# A nanobody against a bacterial DNA polymerase subunit, side chain by side chain

A phenylalanine on a helix, with a second one beside it, marks this binding site on DNA polymerase subunit beta from Bacteroidales. The binder is a nanobody (VHH). All structures and binding effects described here are computed, not measured.

Target sequence: MKTREEYIALITSHAEELQNTFGITSLRLFGSVARNQHHEGSDVDIYVEMPPKFFLVVRLKVYLEALLGCPVDIIRKHQHLNPFLLKEIEKDGIEVIANRNER

Starting nanobody: QVQLVESGGGLVQPGGSLRLSCAASGFTLRPGYRYGMGWFRQAPGQGLEAVAAIQLSSGSIYYADSVKGRFTISRDNSKNTLYLQMNSLRAEDTAVYYCAAFIIDRGPNYRLNIYWGQGTLVTVSS

Structure prediction before any mutation:
Amino acid sequence: MKTREEYIALITSHAEELQNTFGITSLRLFGSVARNQHHEGSDVDIYVEMPPKFFLVVRLKVYLEALLGCPVDIIRKHQHLNPFLLKEIEKDGIEVIANRNER
Amino acid sequence: QVQLVESGGGLVQPGGSLRLSCAASGFTLRPGYRYGMGWFRQAPGQGLEAVAAIQLSSGSIYYADSVKGRFTISRDNSKNTLYLQMNSLRAEDTAVYYCAAFIIDRGPNYRLNIYWGQGTLVTVSS
């Protein structure tokens, strides 16, 4: 089982691929990993801004699961997200790939 | 319970053809979900590569650039069976090919689940 910091390092070291191949403009960790409360078997929860293309999201999930060595849940930003989920991401989210437009 | 069974792999010479099959079972279609199936491959010492995929509801199709014009994905409308016709095979197509099923819950949480077959080996060699 990897630490939160190990997950961040893996994603950061592959940020160029994530941005160029998958069109990611921002990426945050959230959930139990971001809170440093994860256990063996925990998913890594990831919130991204990226193009709304079905196969691109599928390919991203496969890529990240191979990179991180664990199940990955991907939530793509869109207008109709659960407000409770958005509050969790705003509260606990750790920005790993930053949007260029200043936060 | 989703189960995926691949078949059709084997040894073939460069320029040859193979047809892979993937029989899916336990696939429960529900309103508000999107469904797809596809093929991924892993060559020795490499990561997983998406090869081809189809979204079942829309019929939209994806091909990797490396296989466009040589591979054709299709499905049998009467069964949950996915095919990959591989023509003009090259040594670099050698890999274990995995069938995958994709289920996207388009509700507020937008959850994607992927189910995998066990893989079938394709070897392209003289």
């Amino acid at each position: 089982m990897k630490t939160r910091e190990e997950y961040i390092a893996l994603i950061t070291s592959h940020a160029e691929e994530l941005q160029n191949t998958f069109g990611i403009t921002s990426l945050r960790l959230f959930g139990s990993v971001a809170r440093n409360q994860h256990h063996e078997g925990s998913d890594v929860d990831i919130y991204v801004e990226m193009p709304p293309k079905f196969f691109l999201v599928v390919r991203l999930k496969v890529y990240l699961e191979a990179l991180l060595g664990c199940p990955v849940d991907i939530i793509r930003k869109h207008q109709h997200l659960n407000p409770f989920l958005l509050k969790e991401i705003e509260k606990d989210g750790i920005e790993v790939i930053a949007n260029r437009n200043e936060r | 319970q989703v189960q995926l069974v691949e078949s059709g792999g084997g040894l073939v010479q460069p320029g040859g053809s193979l047809r892979l099959s993937c029989a899916a079972s336990g696939f429960t279609l529900r309103p508000g979900y999107r469904y797809g199936m596809g093929w991924f491959r892993q060559a020795p010492g490499q990561g997983l590569e998406a090869v081809a995929a189809i979204q079942l509801s829309s019929g939209s199709i994806y091909y990797a650039d490396s296989v466009k014009g040589r591979f054709t994905i299709s499905r049998d409308n009467s069964k949950n069976t996915l095919y990959l016709q591989m023509n003009s095979l090259r040594a670099e197509d050698t890999a274990v090919y995995y069938c995958a099923a994709f289920i996207i819950d388009r509700g507020p949480n937008y959850r994607l689940n992927i189910y995998w077959g066990q893989g079938t080996l394709v070897t392209v060699s003289s």

Numbering runs sequentially along each chain, without an antibody scheme. The target's Phe54 and Phe55 lead into a helical face bearing Val57, Val58, Arg59, Lys61 and Val62, near a strand and a loop that carries His78, Leu81 and Asn82. The nanobody meets the helix with its framework and its CDR2 and CDR3 loops, and CDR3 also reaches target Asn82. Each step modifies the template, meaning the best design so far, and is judged against it.

## Along the target helix

Step 1 combines G36F in CDR1 with L112Y in CDR3, and the pair severely impairs predicted binding. In the template, Gly36 only grazes target Phe54, while Leu112 rests against target Val57, Val58 and Lys61. The variant cannot be placed reliably on the target. Crowding by the added rings is plausible, but neither can be blamed alone.

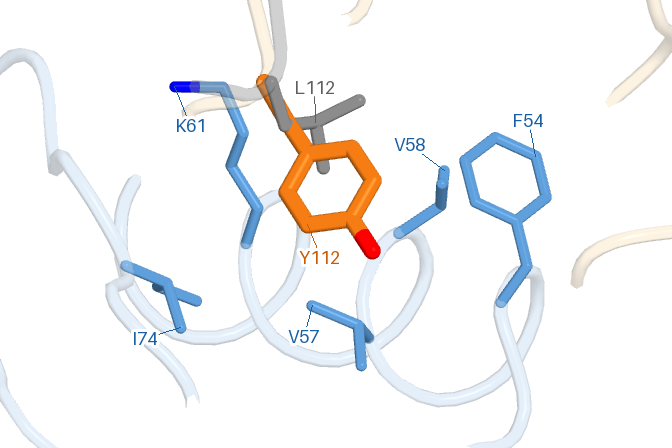
L112Y near target Phe54, Val57, Val58 and Lys61, with the old side chain gray, the new one orange and target residues blue. Here and below, any dashes link polar atoms that lie close in one sampled model; some don't hold up in repeat predictions, and the text doesn't count them.

In step 2, Y62L in CDR2 together with L112Y is predicted to be detrimental. Binder Leu62 keeps the tyrosine's contact with target Phe55 but loses Arg59. Binder Tyr112 still meets target Val57 and Val58, and trades packing on Lys61 for a hydrogen bond involving the backbone. Binder Arg34 gains target Phe54, but the lost packing may matter more. The template stays.

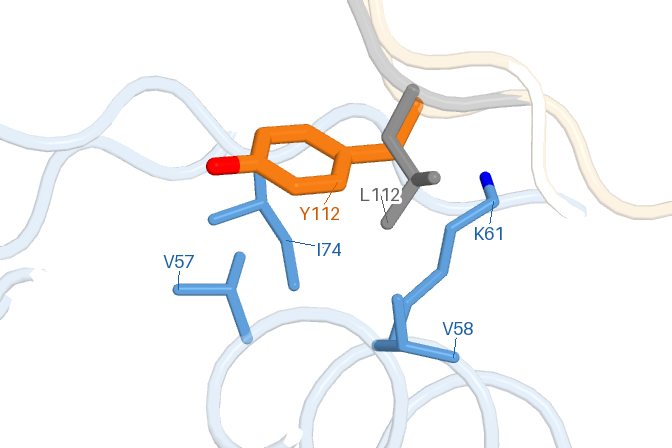
L112Y beside target Val57, Val58, Lys61 and Ile74.

## In and around CDR2

Step 3, I61T in CDR2 plus R106L in CDR3, pushes predicted binding upward. Binder position 61 only brushes target Phe55 with either side chain, and position 106 has no lasting contact before or after. The contacts do not explain the gain or show which substitution supplies it. Both enter the template.

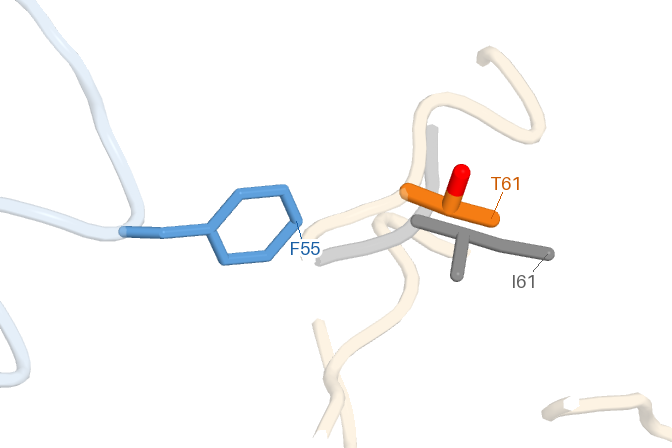
I61T near target Phe55.

Introduced in step 4, I54V has essentially no effect on modelled binding. Isoleucine and valine alike make only glancing contact with target Phe55, so the missing carbon probably does little at the interface. The template keeps Ile54.

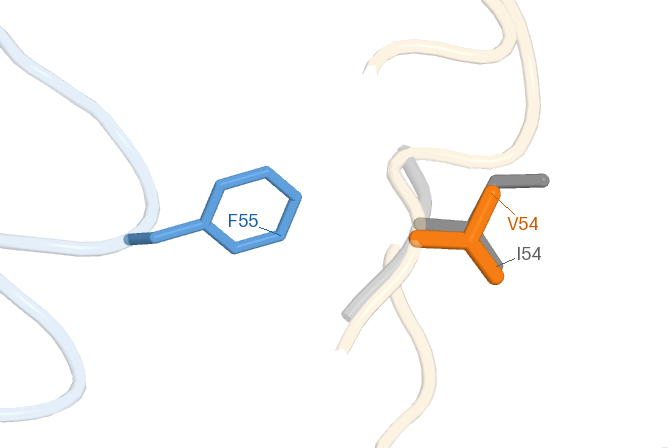
I54V near target Phe55.

Applied in step 5, Q55F is predicted to be highly detrimental. Binder Gln55 lies against target Phe54, whereas the new ring meets target Val58 and Lys61 in a shifted pose, with binder Phe40 and Phe102 now touching target Phe55. The ring apparently does not fit the original arrangement, hydrophobic though the surroundings are, and glutamine stays.

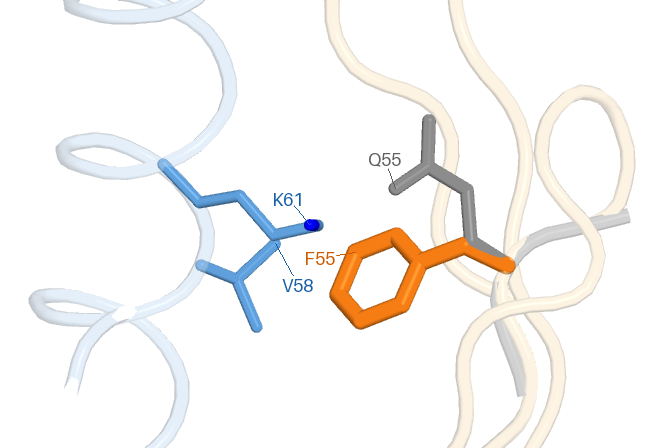
Q55F with target Val58 and Lys61, the old binder overlaid on the new pose.

## The reach of CDR3

Step 6, I114Q, pushes predicted binding downward. The glutamine preserves the isoleucine's contact with target Lys61 and adds a hydrogen bond to Glu65. Elsewhere, contacts form with target Phe55, Ile74 and His78, while binder Ala50 loses target Arg59. A polar group must shed water to form a hydrogen bond, so isoleucine may simply be the better partner for the lysine's hydrocarbon stem. It is retained.

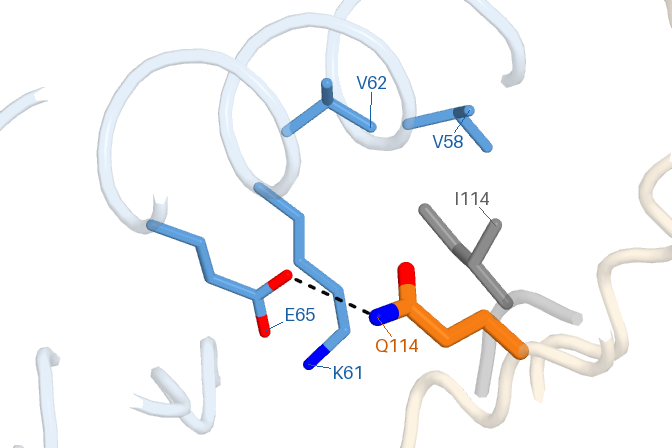
I114Q among target Val58, Lys61, Val62 and Glu65.

Introduced together in step 7, I104Y and P108Q improve predicted binding. Binder position 104 stays against target Phe54, now ring to ring, while Gln108 makes less contact with target Asn82 than the proline does. The aromatic pairing is a tempting explanation, but this step cannot separate the two substitutions. Both are carried forward.

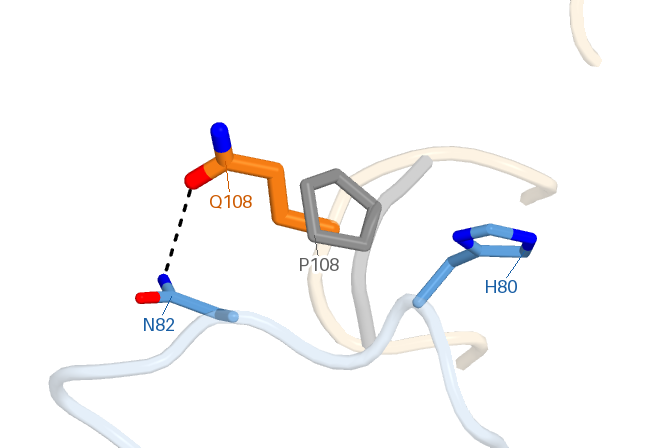
P108Q beside target His80 and Asn82.

## CDR1 and CDR2 at the paired phenylalanines

In step 8, G36L is predicted to be very harmful. Where glycine hardly reaches target Phe54, leucine presses on both Phe54 and Phe55. Binder Phe102, however, loses target Phe54 and picks up Val62, and binder Tyr62 loses target Arg59. Glycine, which stays, probably leaves room for the surrounding rings to meet, a reading that also fits step 1.

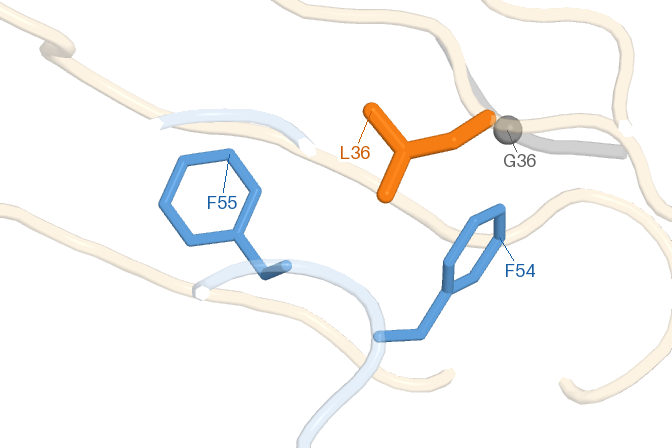
G36L with target Phe54 and Phe55.

Step 9, Y62E, leaves predicted binding basically where it is. The glutamate keeps contact with target Phe55 but loses the tyrosine's packing against Arg59, and no salt bridge appears despite the opposite charges. The ring seems dispensable here, though the template keeps it.

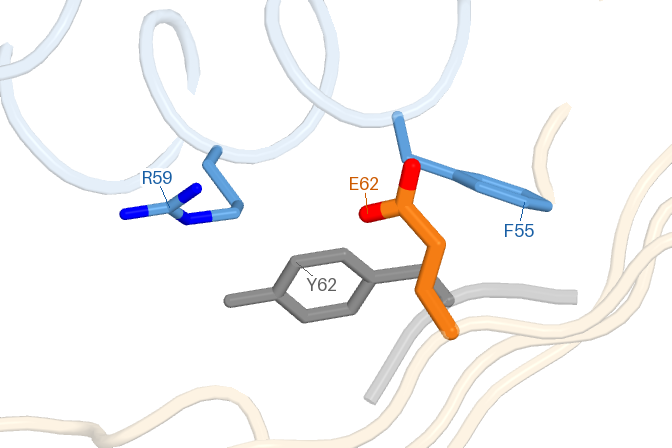
Y62E with target Phe55 and Arg59.

## CDR3 at the target loop

Introduced in step 10, Y110R improves modelled binding. Like the tyrosine, the arginine lies against target His78 and Leu81, and it adds a hydrogen bond to His78. Binder Asn109 also gains one to target Asn82. A long stem with a polar tip plausibly suits this partly greasy, partly polar loop. Arg110 joins the template.

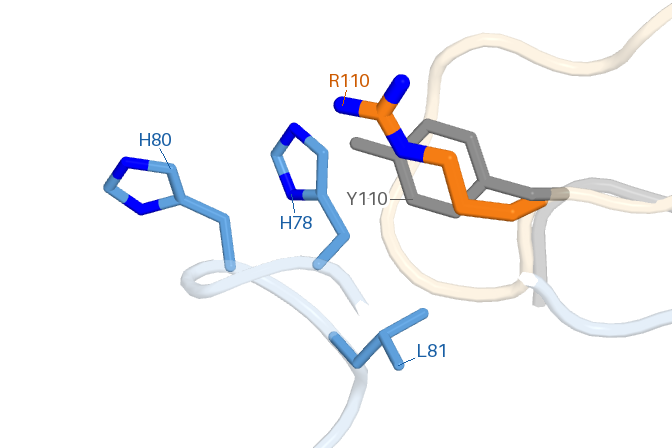
Y110R beside target His78, His80 and Leu81.

## The aromatic cluster

Applied in step 11, F102L is predicted to be severely detrimental. Binder Phe102 in CDR3 spans target Phe54 and Val58, and with leucine no dependable bound arrangement emerges. There are no new contacts to inspect, but the result suggests that hydrophobicity alone cannot replace the ring. The template is unchanged.

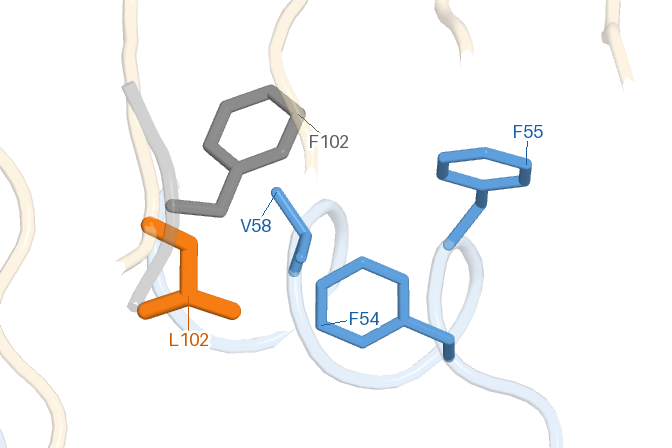
F102L with target Phe54, Phe55 and Val58, the variant overlaid on the earlier design's pose.

Step 12, Y104F, moves predicted binding upward. Either ring sits against target Phe54, so the contacts do not distinguish them. Removing the hydroxyl may spare the cost of holding a polar group in a nonpolar spot. Phe104 is carried forward.

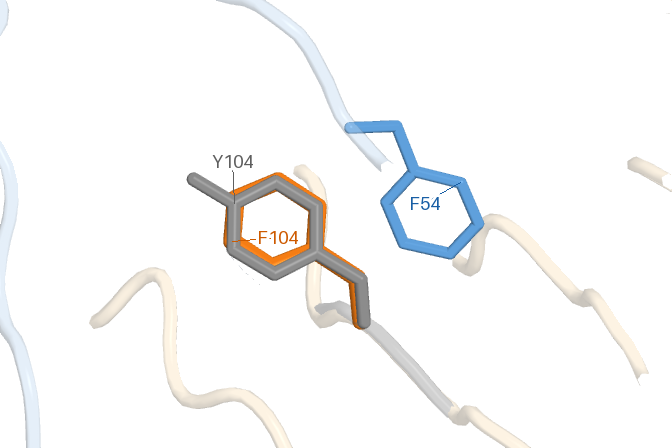
Y104F against target Phe54.

Introduced in step 13, F102W impairs predicted binding. Tryptophan keeps target Phe54 and Val58 and adds Phe55, which binder Phe40 and Ala50 now touch too, while binder Tyr62 loses target Arg59. The larger ring seems to force its neighbours to readjust. It is tolerated better than leucine, but phenylalanine stays.

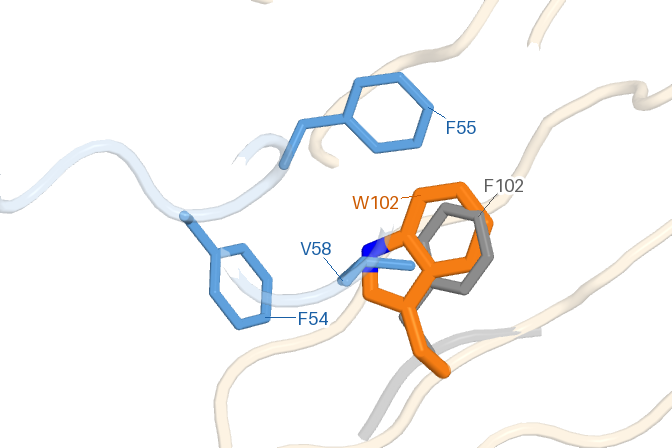
F102W with target Phe54, Phe55 and Val58.

In step 14, G36R with F102M is predicted to be strongly detrimental. Binder Arg36 leans on target Phe54, and Met102 keeps that partner but exchanges target Val58 for Phe55. Other contacts reshuffle: binder Phe40 moves from target Val62 to Val58, for instance, and binder Arg34 and Ala50 lose target Phe54 and Arg59, respectively. Earlier steps show both substituted positions to be sensitive, so either could be responsible. Neither change is kept.

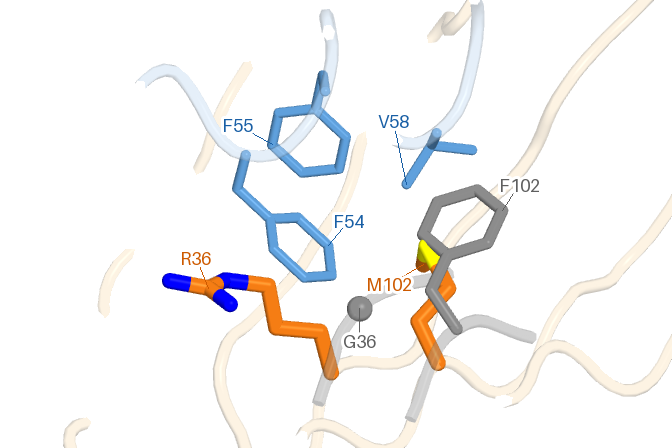
F102M and G36R with target Phe54, Phe55 and Val58.

## The rim and the helical face

Step 15, Q108S, moves predicted binding essentially nowhere. In the current template's model, Gln108 touches target Asn82 and shares a backbone-to-backbone hydrogen bond with it. Serine does the same, probably because a main-chain bond asks little of the side chain. Gln108 remains.

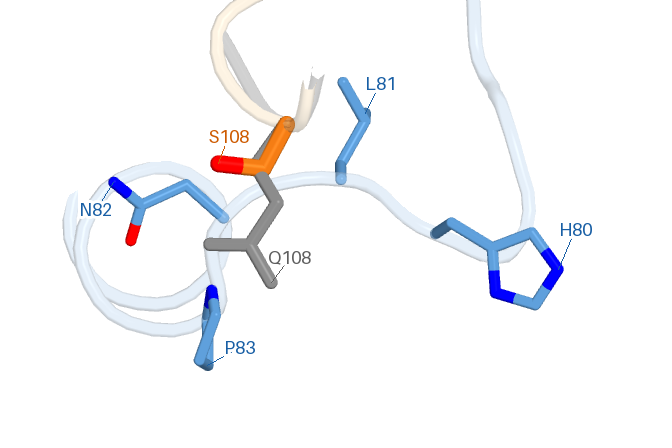
Q108S beside target His80, Leu81, Asn82 and Pro83.

Introduced in step 16, T61A has no appreciable effect on computed binding. Both side chains merely skim target Phe55, consistent with a peripheral role for this CDR2 position. The template keeps threonine.

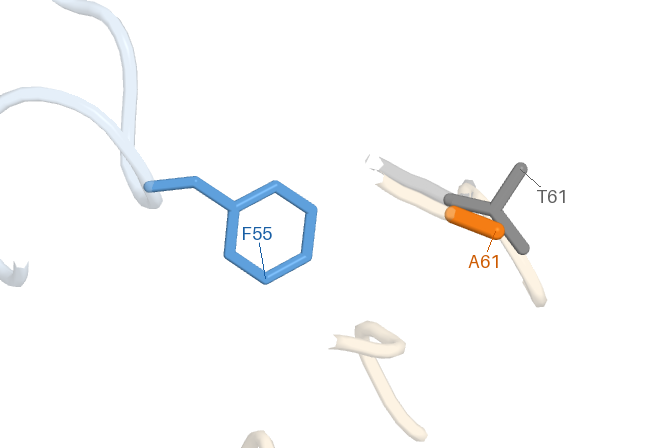
T61A near target Phe55.

Applied in step 17, L112I is predicted to be detrimental. Leucine covers target Val57, Val58 and Lys61, whereas isoleucine misses Val58. The two are isomers, so shape is the likely cause: isoleucine branches closer to the backbone. Leu112 stays.

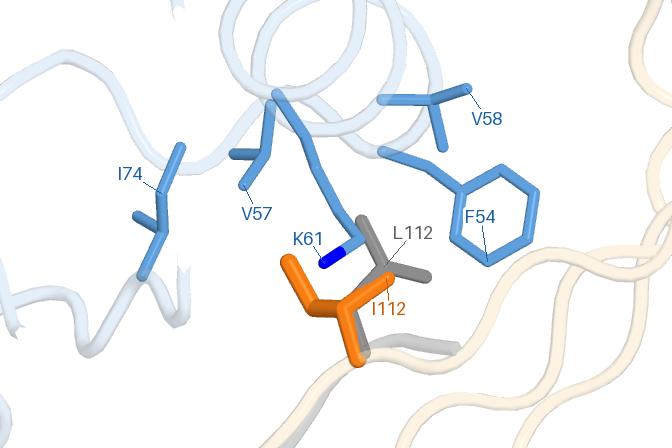
L112I among target Phe54, Val57, Val58, Lys61 and Ile74.

## The whole interface

The best design is the template from step 12, predicted to bind far better than the starting nanobody. It carries I61T, I104F, R106L, P108Q and Y110R.

Final sequence: QVQLVESGGGLVQPGGSLRLSCAASGFTLRPGYRYGMGWFRQAPGQGLEAVAAIQLSSGSTYYADSVKGRFTISRDNSKNTLYLQMNSLRAEDTAVYYCAAFIFDLGQNRRLNIYWGQGTLVTVSS

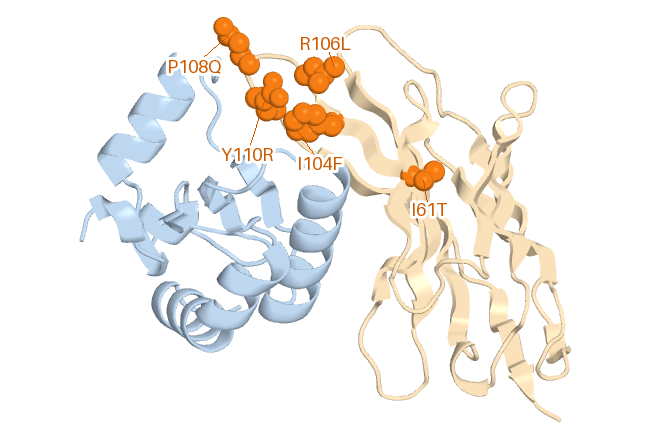
The final complex, with the target pale blue, the binder pale orange and side chains that differ from the start as orange spheres.

The predictions favor a closely fitted hydrophobic surface over the target helix. Binder Phe102 and Phe104 both meet target Phe54, with glycine at binder position 36 and glutamine at 55 apparently leaving the room they need. Leucine is preferred at 112, across target Val57, Val58 and Lys61, and isoleucine over glutamine at 114. The binder's framework residues Phe40, Leu48 and Trp116 surround target Val62, though no step tests them.

At the target's loop and strand, the favored design is more polar. Binder Arg110 lies along target His78 and Leu81, although the final model lacks its hydrogen bond and places it near the like-charged target Arg76. The backbone of binder Gln108 and the neighbouring Asn109 hydrogen-bond to target Asn82, and binder Arg111 forms a salt bridge with target Asp73.

Binder positions 54, 61, 62 and 108 tolerate some variation. The predictions argue against bulk at 36, phenylalanine at 55, a smaller or larger side chain at 102, and altered branching at 112. Here, an added contact is a poor guide to predicted binding when it disturbs the fit around the target's paired phenylalanines.